Fitting a nanobody to Cas6/Csy4

How does a binder grip a surface that mixes positive charges, greasy side chains and a loop rich in serine and glycine? Charges and polar groups need partners when they lose their water, while nonpolar groups need a close fit. This is the problem posed by the type I-F CRISPR-associated endoribonuclease Cas6/Csy4 from Deferribacterales. All structures and binding changes here come from computation, not from laboratory measurement.

Target sequence: MTHYIDIKMVPPVEVNVPVVLNKVFSRFHKTLIQEECPELAISFPAEKKQKGSPLGDILRIHGNEKELKFFMKTNWLGGMKDYVKFGMVKSVPSNAEHVVVRRVQVKSSAERIRRRQIKRHGLTEEEAREKIPDSLEKRIKEPYIDVKSGSTGNSFRLFIRQEKVSEPRLGGFNKYGLSKGGTVPFF

Starting nanobody: QVQLAETGGGLVQPGGARTLSCAASESILSMSELGWYRQAPGKPRELVAEIDSDGLIMYGDSLKGRFTISRDNAANTVNLQMNNLAPEDTALYYCNALRDSEEGLEIYWGQGTQVTVSS

A model of the two together, with the target as the first chain:
């Protein structure tokens, strides 16, 4: 990861930073899936810098210069000129730290446990919900991206942890740009 | 497998108006996002308009004010009203839908409907 581009959230008064970040993230994910894009990675350099915005107001995208320029040519931020600012692709500074930016999953989703109980024990959905209500889910304290579902479905949360490490690691990144073991520059 | 079918394309005089409609094979209420894109010959596909499940609307650059996206839950359609059409609006117009879940992102495209603005 030799280069980066920052997408800065600059929402109008009516819209807060996390809402814009969720939308930018959704566009990034959609574009990674739709295009023959290389493995790009993301980080949140402004994490914990602002009240009400746990991941901050910057989505940083990591890759090489050619990959990042190709990705930006897809016009993936169409319609968002009033909500974001971004500049040109830049080189990573030589003294950058290293972080692993990964998804933290809920170990036991109430819905997954209920589904298992229905399959294994013959419960109705009503019986399973009574035994395993949504309130039993352990709350994770990490910051998250809200992924909105349709009005008849459930939204879900991508909990994100950024952990500093002493040495860079090579590794893949998933279709969210989140680490499967690899590091990104942090600065 | 969600199928999307666009209607309403065709030949339009400059300054004219046209409504495109997209019918979905499943409830549009189950989609996290619905939208219209277009592609002119030799150009990349570009956003025309999108509406998410919270009702947030985004328009492509320079299209706000002329184009209006809406959804009709009773008809199960997403519609694009296009006004004051110009030859630059000539393109193949595609309906797009997303379904987001913990199992992944599903992306659906229609086959497109051609809009041609003559001189």
């Amino acid at each position: 990861m030799t280069h980066y581009i920052d997408i800065k959230m600059v929402p109008p008064v009516e819209v807060n930073v996390p809402v814009v970040l969720n939308k930018v993230f959704s566009r990034f994910h959609k574009t990674l899936i739709q295009e023959e894009c290389p493995e790009l990675a993301i980080s949140f350099p402004a994490e914990k810098k602002q009240k009400g915005s746990p991941l901050g107001d910057i989505l940083r995208i990591h890759g090489n210069e050619k990959e990042l320029k190709f990705f930006m040519k897809t016009n993936w931020l169409g319609g968002m000129k009033d909500y974001v600012k971004f500049g040109m692709v830049k080189s990573v500074p030589s003294n950058a730290e290293h972080v692993v930016v990964r998804r933290v999953q809920v170990k036991s989703s109430a819905e997954r446990i209920r589904r298992r109980q229905i399959k294994r024990h013959g419960l109705t959905e009503e019986e399973a919900r009574e035994k395993i209500p949504d309130s039993l889910e352990k709350r994770i304290k990490e910051p998250y991206i809200d992924v909105k579902s349709g009005s008849t479905g459930n939204s879900f949360r991508l909990f994100i942890r950024q952990e500093k490490v002493s040495e860079p690691r090579l590794g893949g990144f998933n279709k969210y740009g989140l680490s499967k073991g690899g590091t990104v520059p942090f600065f | 497998q969600v199928q999307l079918a666009e209607t309403g394309g065709g030949l339009v005089q400059p300054g004219g108006a046209r409504t495109l409609s997209c019918a979905a094979s499943e409830s549009i209420l189950s989609m996290s996002e619905l939208g219209w894109y277009r592609q002119a010959p030799g150009k990349p596909r570009e956003l025309v308009a999108e509406i998410d499940s919270d009702g947030l609307i985004m328009y492509g650059d320079s299209l706000k004010g002329r184009f209006t996206i809406s959804r009709d839950n009773a008809a199960n359609t997403v519609n694009l009203q296009m006004n004051n059409l110009a030859p630059e609006d000539t393109a193949l117009y595609y309906c797009n839908a997303l379904r987001d879940s913990e199992e992944g992102l599903e992306i659906y495209w229609g086959q497109g409907t051609q809009v041609t603005v003559s001189s």

Residues are numbered sequentially along each chain, not by an antibody scheme. Each step makes a mutation in the nanobody and is compared with the running best, which changes only when a mutation is kept.

1. Problem: Ser53 in CDR2 hydrogen-bonds to the backbone of target Ser149 and rests against target Gly150. What does Ser53 to Gly do? Solution: Predicted affinity rises, and the mutation is kept. Gly53 only grazes target Lys148, Gly150 and Ser151, and binder Leu29 loses its hydrogen bonding to target Thr152. These losses do not explain the gain, though glycine may let the loop relax.

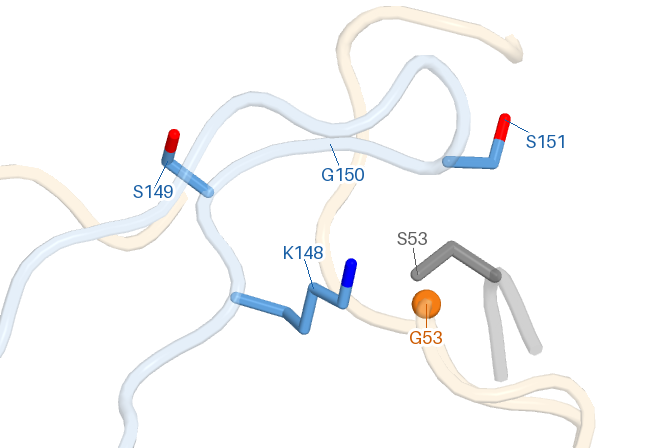
Ser53 to Gly beside target Lys148 to Ser151, with the old side chain gray, the new one orange and the target blue. The close-ups each come from a single predicted structure, whose polar contacts are dashed; some don't hold up in repeat predictions, and the text doesn't count them.

2. Problem: Glu33 in CDR1 forms salt bridges with target Lys23 and Lys30. How does Glu33 to Arg fare? Solution: It is predicted to bind far worse, with no reliable binding pose. A positive charge facing these lysines probably turns attraction into repulsion.

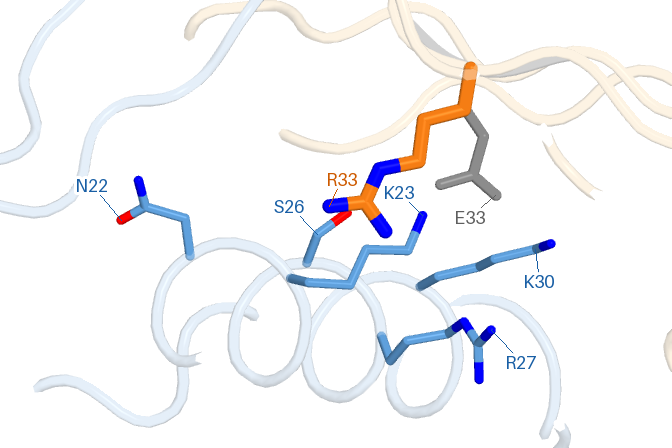
Glu33 to Arg, laid onto the earlier pose, near target Lys23, Arg27 and Lys30.

3. Problem: Leu29 in CDR1 hydrogen-bonds through its backbone to target Ser151. What follows from Leu29 to Phe? Solution: The modelled interface deteriorates sharply, leaving the nanobody's placement uncertain. The ring may disturb the loop shape that presents this backbone.

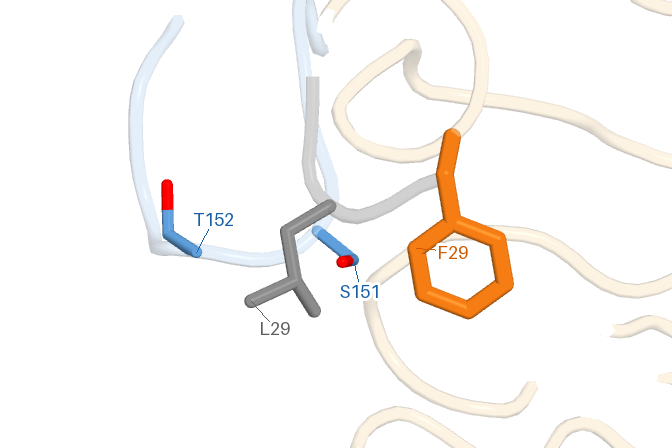
Leu29 to Phe, laid onto the earlier pose, near target Ser151 and Thr152.

4. Problem: Leu98 in CDR3 lies against Lys30 on a target helix. What comes of Leu98 to Trp? Solution: Predicted affinity falls steeply, and no convincing complex emerges. There is probably too little room for the bulky indole ring.

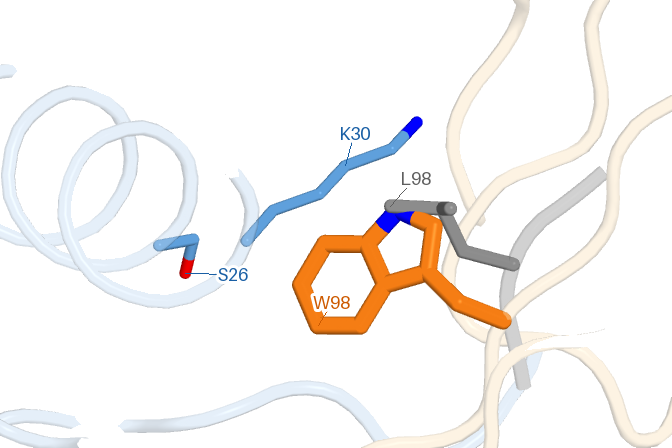
Leu98 to Trp near target Ser26 and Lys30.

5. Problem: Ser32 in CDR1 sits against target Ser149. What is the effect of Ser32 to Ala? Solution: The mutation is predicted to be very harmful, and the pose becomes unreliable. Only a hydroxyl is removed, which suggests that this group suits the polar target loop or steadies CDR1.

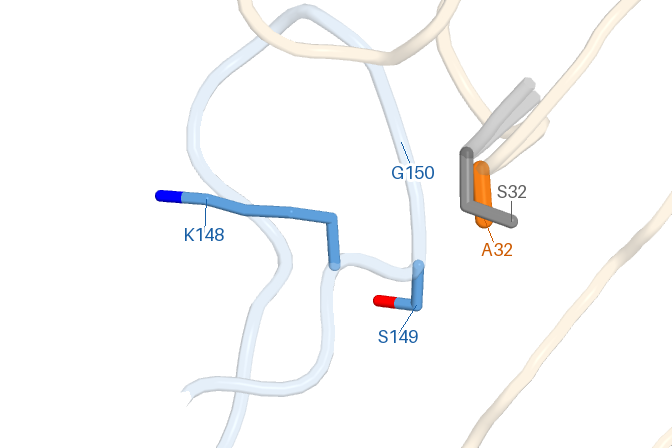
Ser32 to Ala beside target Lys148, Ser149 and Gly150.

6. Problem: Leu29 still pairs its backbone with target Ser151. What about Leu29 to Asn? Solution: Predicted affinity decreases greatly, with no dependable pose. Since both an aromatic and a polar replacement fare badly, leucine's shape and greasiness may together hold the loop in position.

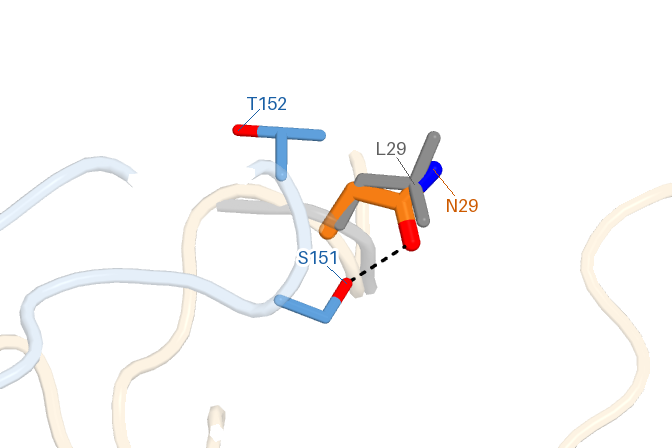
Leu29 to Asn near target Ser151 and Thr152.

7. Problem: Arg99 in CDR3 has no lasting contact with the target. What happens with Arg99 to Leu? Solution: The nanobody is predicted to bind much worse and cannot be placed with confidence. The contacts offer no explanation, but arginine may support the nanobody's own loops.

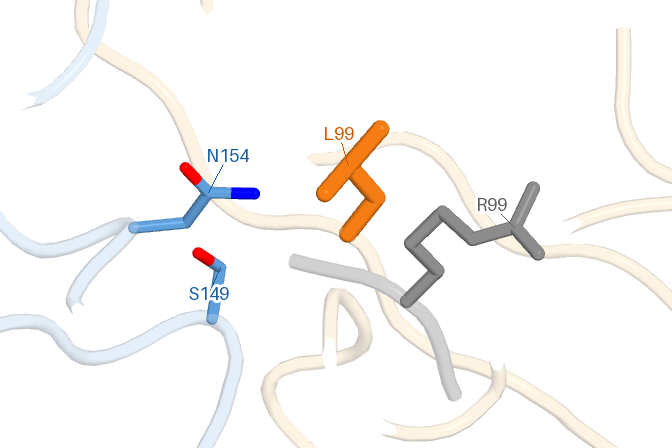
Arg99 to Leu near target Ser149 and Asn154.

8. Problem: Met31 in CDR1 brushes target Gly150 and Ser151. How does Met31 to Leu compare? Solution: The modelled interface improves, and this becomes the running best. Leu31 makes the same faint contacts, so the cause is unclear.

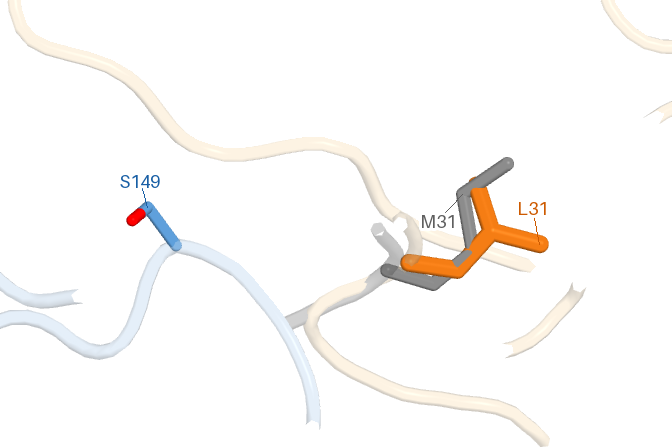
Met31 to Leu near target Ser149.

9. Problem: Asp100 in CDR3 rests on target Val147. What does Asp100 to Trp bring? Solution: Predicted affinity increases, and the mutation is kept. Trp100 retains Val147 and also reaches target Ser26, His29 and Tyr176. Binder Ser32 gains a hydrogen bond to the backbone of target Lys148, and binder Arg71 gains one to target Ser151. A broad ring probably suits this partly nonpolar patch better than a small charged group.

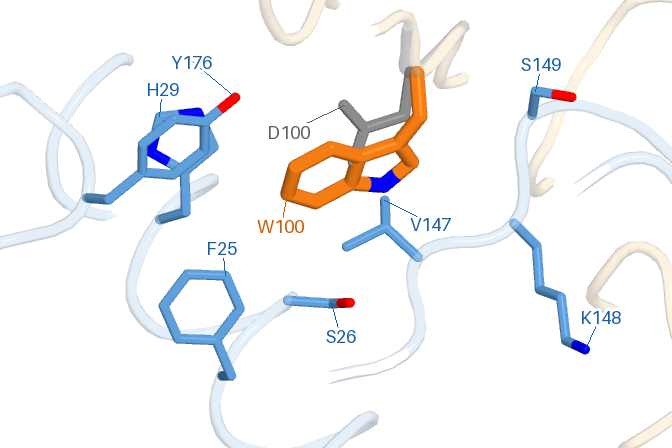
Asp100 to Trp among target Phe25, Ser26, His29, Val147 and Tyr176.

10. Problem: Leu105 in CDR3 nestles against target His29, Lys30 and Ile33. How does Leu105 to Tyr turn out? Solution: Predicted affinity drops sharply, and no trustworthy pose remains. The longer, rigid ring likely fits poorly where leucine meets the helix.

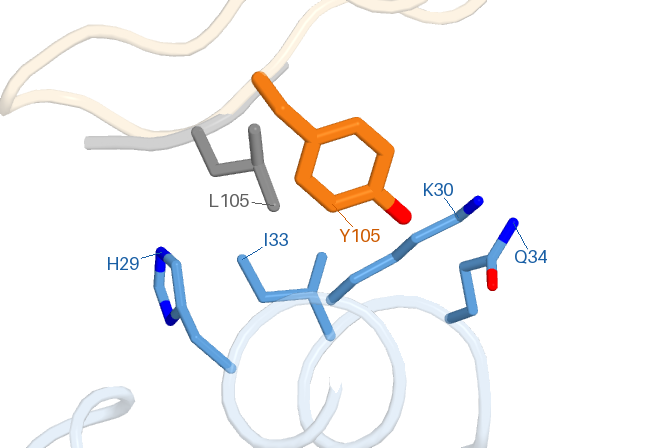
Leu105 to Tyr beside target His29, Lys30, Ile33 and Gln34.

11. Problem: Leu31 lightly touches target Gly150 and Ser151. What results from Leu31 to Arg? Solution: It is predicted to bind worse. Arg31 reaches target Gly153, but the backbone pairing of binder Leu29 with target Ser151 is lost, as is the hydrogen bond from binder Ser32 to target Lys148. The long, charged side chain may shift CDR1.

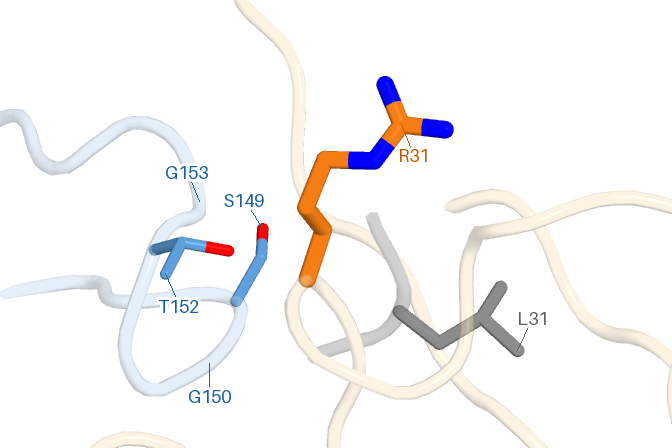
Leu31 to Arg near target Ser149, Gly150, Thr152 and Gly153.

12. Problem: Ser30 in CDR1 skims target Ser149 and Gly150. Where does Ser30 to Gln lead? Solution: The mutation is predicted to be harmless but no help, and is not kept. Gln30 is just as loosely engaged, so it probably faces water.

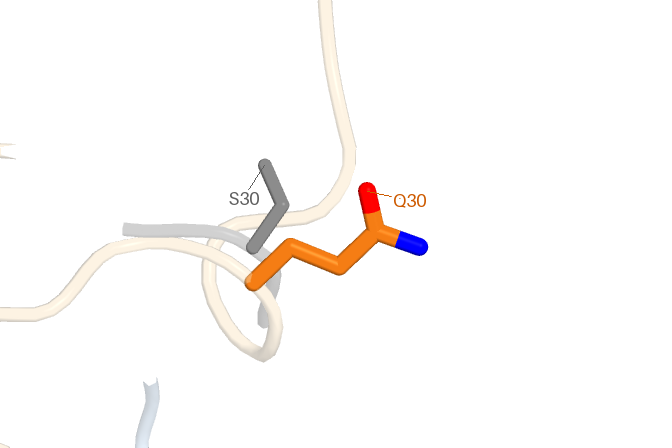
Ser30 to Gln, with no target residue close enough to draw.

13. Problem: Glu102 in CDR3 leans on target Phe156. What does Glu102 to Asp do? Solution: Predicted affinity hardly moves, and Glu102 stays. The shorter aspartate retains the charge but only grazes Phe156, suggesting that close packing here matters little.

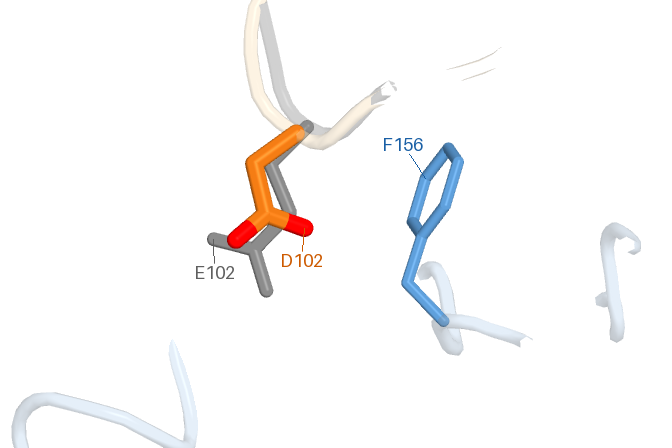
Glu102 to Asp near target Phe156.

14. Problem: Leu98 still lies against target Lys30. How does Leu98 to Gly fare? Solution: It is predicted to bind about as well, and is not kept. Gly98 has no lasting target contact. Binder Met58, Arg71 and Trp100 lose target Tyr83, Ser151 and Tyr176 respectively, while binder Leu29 regains packing and hydrogen bonding with target Thr152. These shifts may cancel out, and with step 4 they suggest that this position tolerates a gap better than extra bulk.

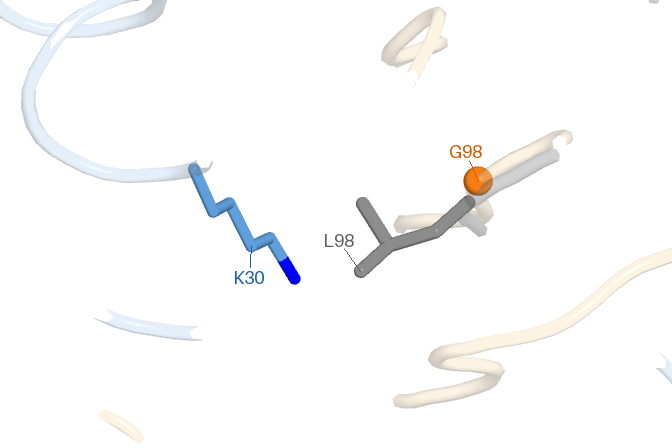
Leu98 to Gly near target Lys30.

15. Problem: Ser30 remains at the fringe of target Ser149 and Gly150. What about Ser30 to Asp? Solution: Predicted affinity is essentially unchanged, so Ser30 stays. Asp30 makes the same light contacts, while binder Asp61 slips off target Lys81. As with glutamine, the side chain seems to find no real partner.

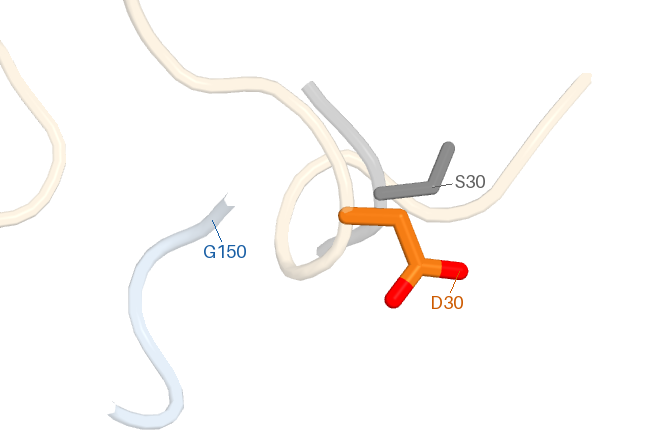
Ser30 to Asp near target Gly150.

16. Problem: Leu31 sits at the edge of target Gly150 and Ser151. What follows from Leu31 to Met? Solution: The modelled interface holds steady, and Leu31 stays. Met31 touches the same residues just as lightly. This reverses step 8 without a matching loss, so leucine's advantage is uncertain or depends on the rest of the design.

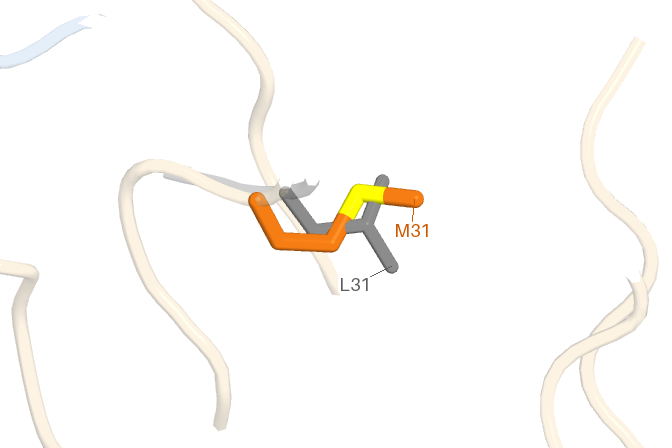
Leu31 to Met, with no target residue close enough to draw.

17. Problem: Met58 in CDR2 lies against target Met80 and Tyr83. What comes of Met58 to Leu? Solution: The mutation is predicted to be helpful and joins the running best. Leu58 holds both contacts and adds target Lys23, which methionine also touches in the starting design. The branched, less flexible side chain may fit this nonpolar patch more snugly.

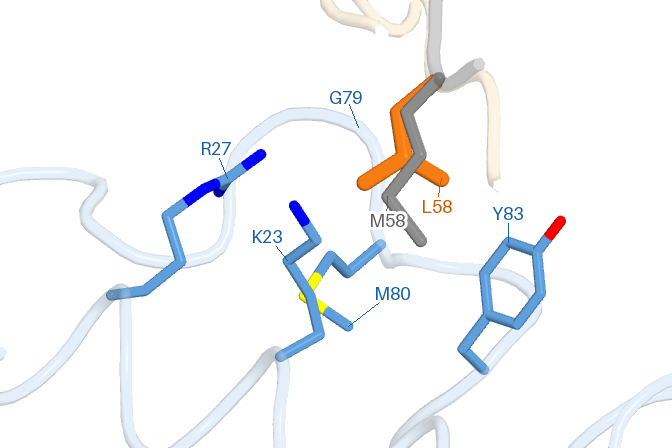
Met58 to Leu among target Lys23, Arg27, Met80 and Tyr83.

18. Problem: Gly53 now has no persistent target contact. What is the effect of Gly53 to Ser? Solution: Predicted affinity stays about level, and Gly53 remains. Ser53 settles against target Gly150 and Ser151 to no clear benefit. The advantage of glycine in step 1 may therefore depend on its surroundings.

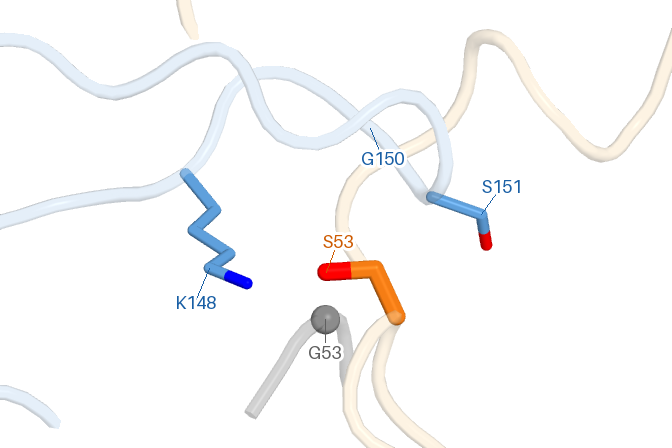
Gly53 to Ser beside target Lys148, Gly150 and Ser151.

The overall best design comes from step 17 and carries Met31 to Leu, Ser53 to Gly, Met58 to Leu and Asp100 to Trp. It is predicted to bind far better than the start, with a confidently modelled interface.

Final nanobody: QVQLAETGGGLVQPGGARTLSCAASESILSLSELGWYRQAPGKPRELVAEIDGDGLILYGDSLKGRFTISRDNAANTVNLQMNNLAPEDTALYYCNALRWSEEGLEIYWGQGTQVTVSS

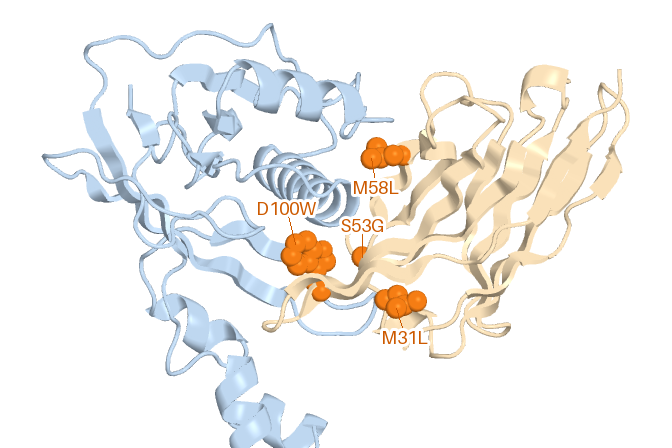
The final complex, with the target pale blue, the binder pale orange and the side chains that differ from the start as orange spheres.

What does this target want? Facing its basic helix, the predictions favor negative charge. Binder Glu33, Glu50 and Asp52 form salt bridges with target Lys23, and Glu50 also with target Arg27, although only Glu33 is tested. Binder Tyr37 and Asn96 hydrogen-bond to target Lys30.

For packing, the predictions favor a large aromatic at binder position 100, where tryptophan finally covers target Ser26, His29, Val147, Phe156 and Tyr176. They favor leucine at 58, against target Met80 and Tyr83, and at 105, against target His29, Lys30 and Ile33. Along the target loop from Lys148 to Thr152, they favor keeping binder Leu29 and Ser32, which hydrogen-bond to its backbone, with leucine or methionine at 31.

Binder positions 30, 53 and 102 accept the small or polar alternatives tried. The predictions argue against arginine at 31 or 33, against aromatic rings at 29, 98 or 105, and against replacing Arg99 with leucine, even though that arginine has no steady target partner.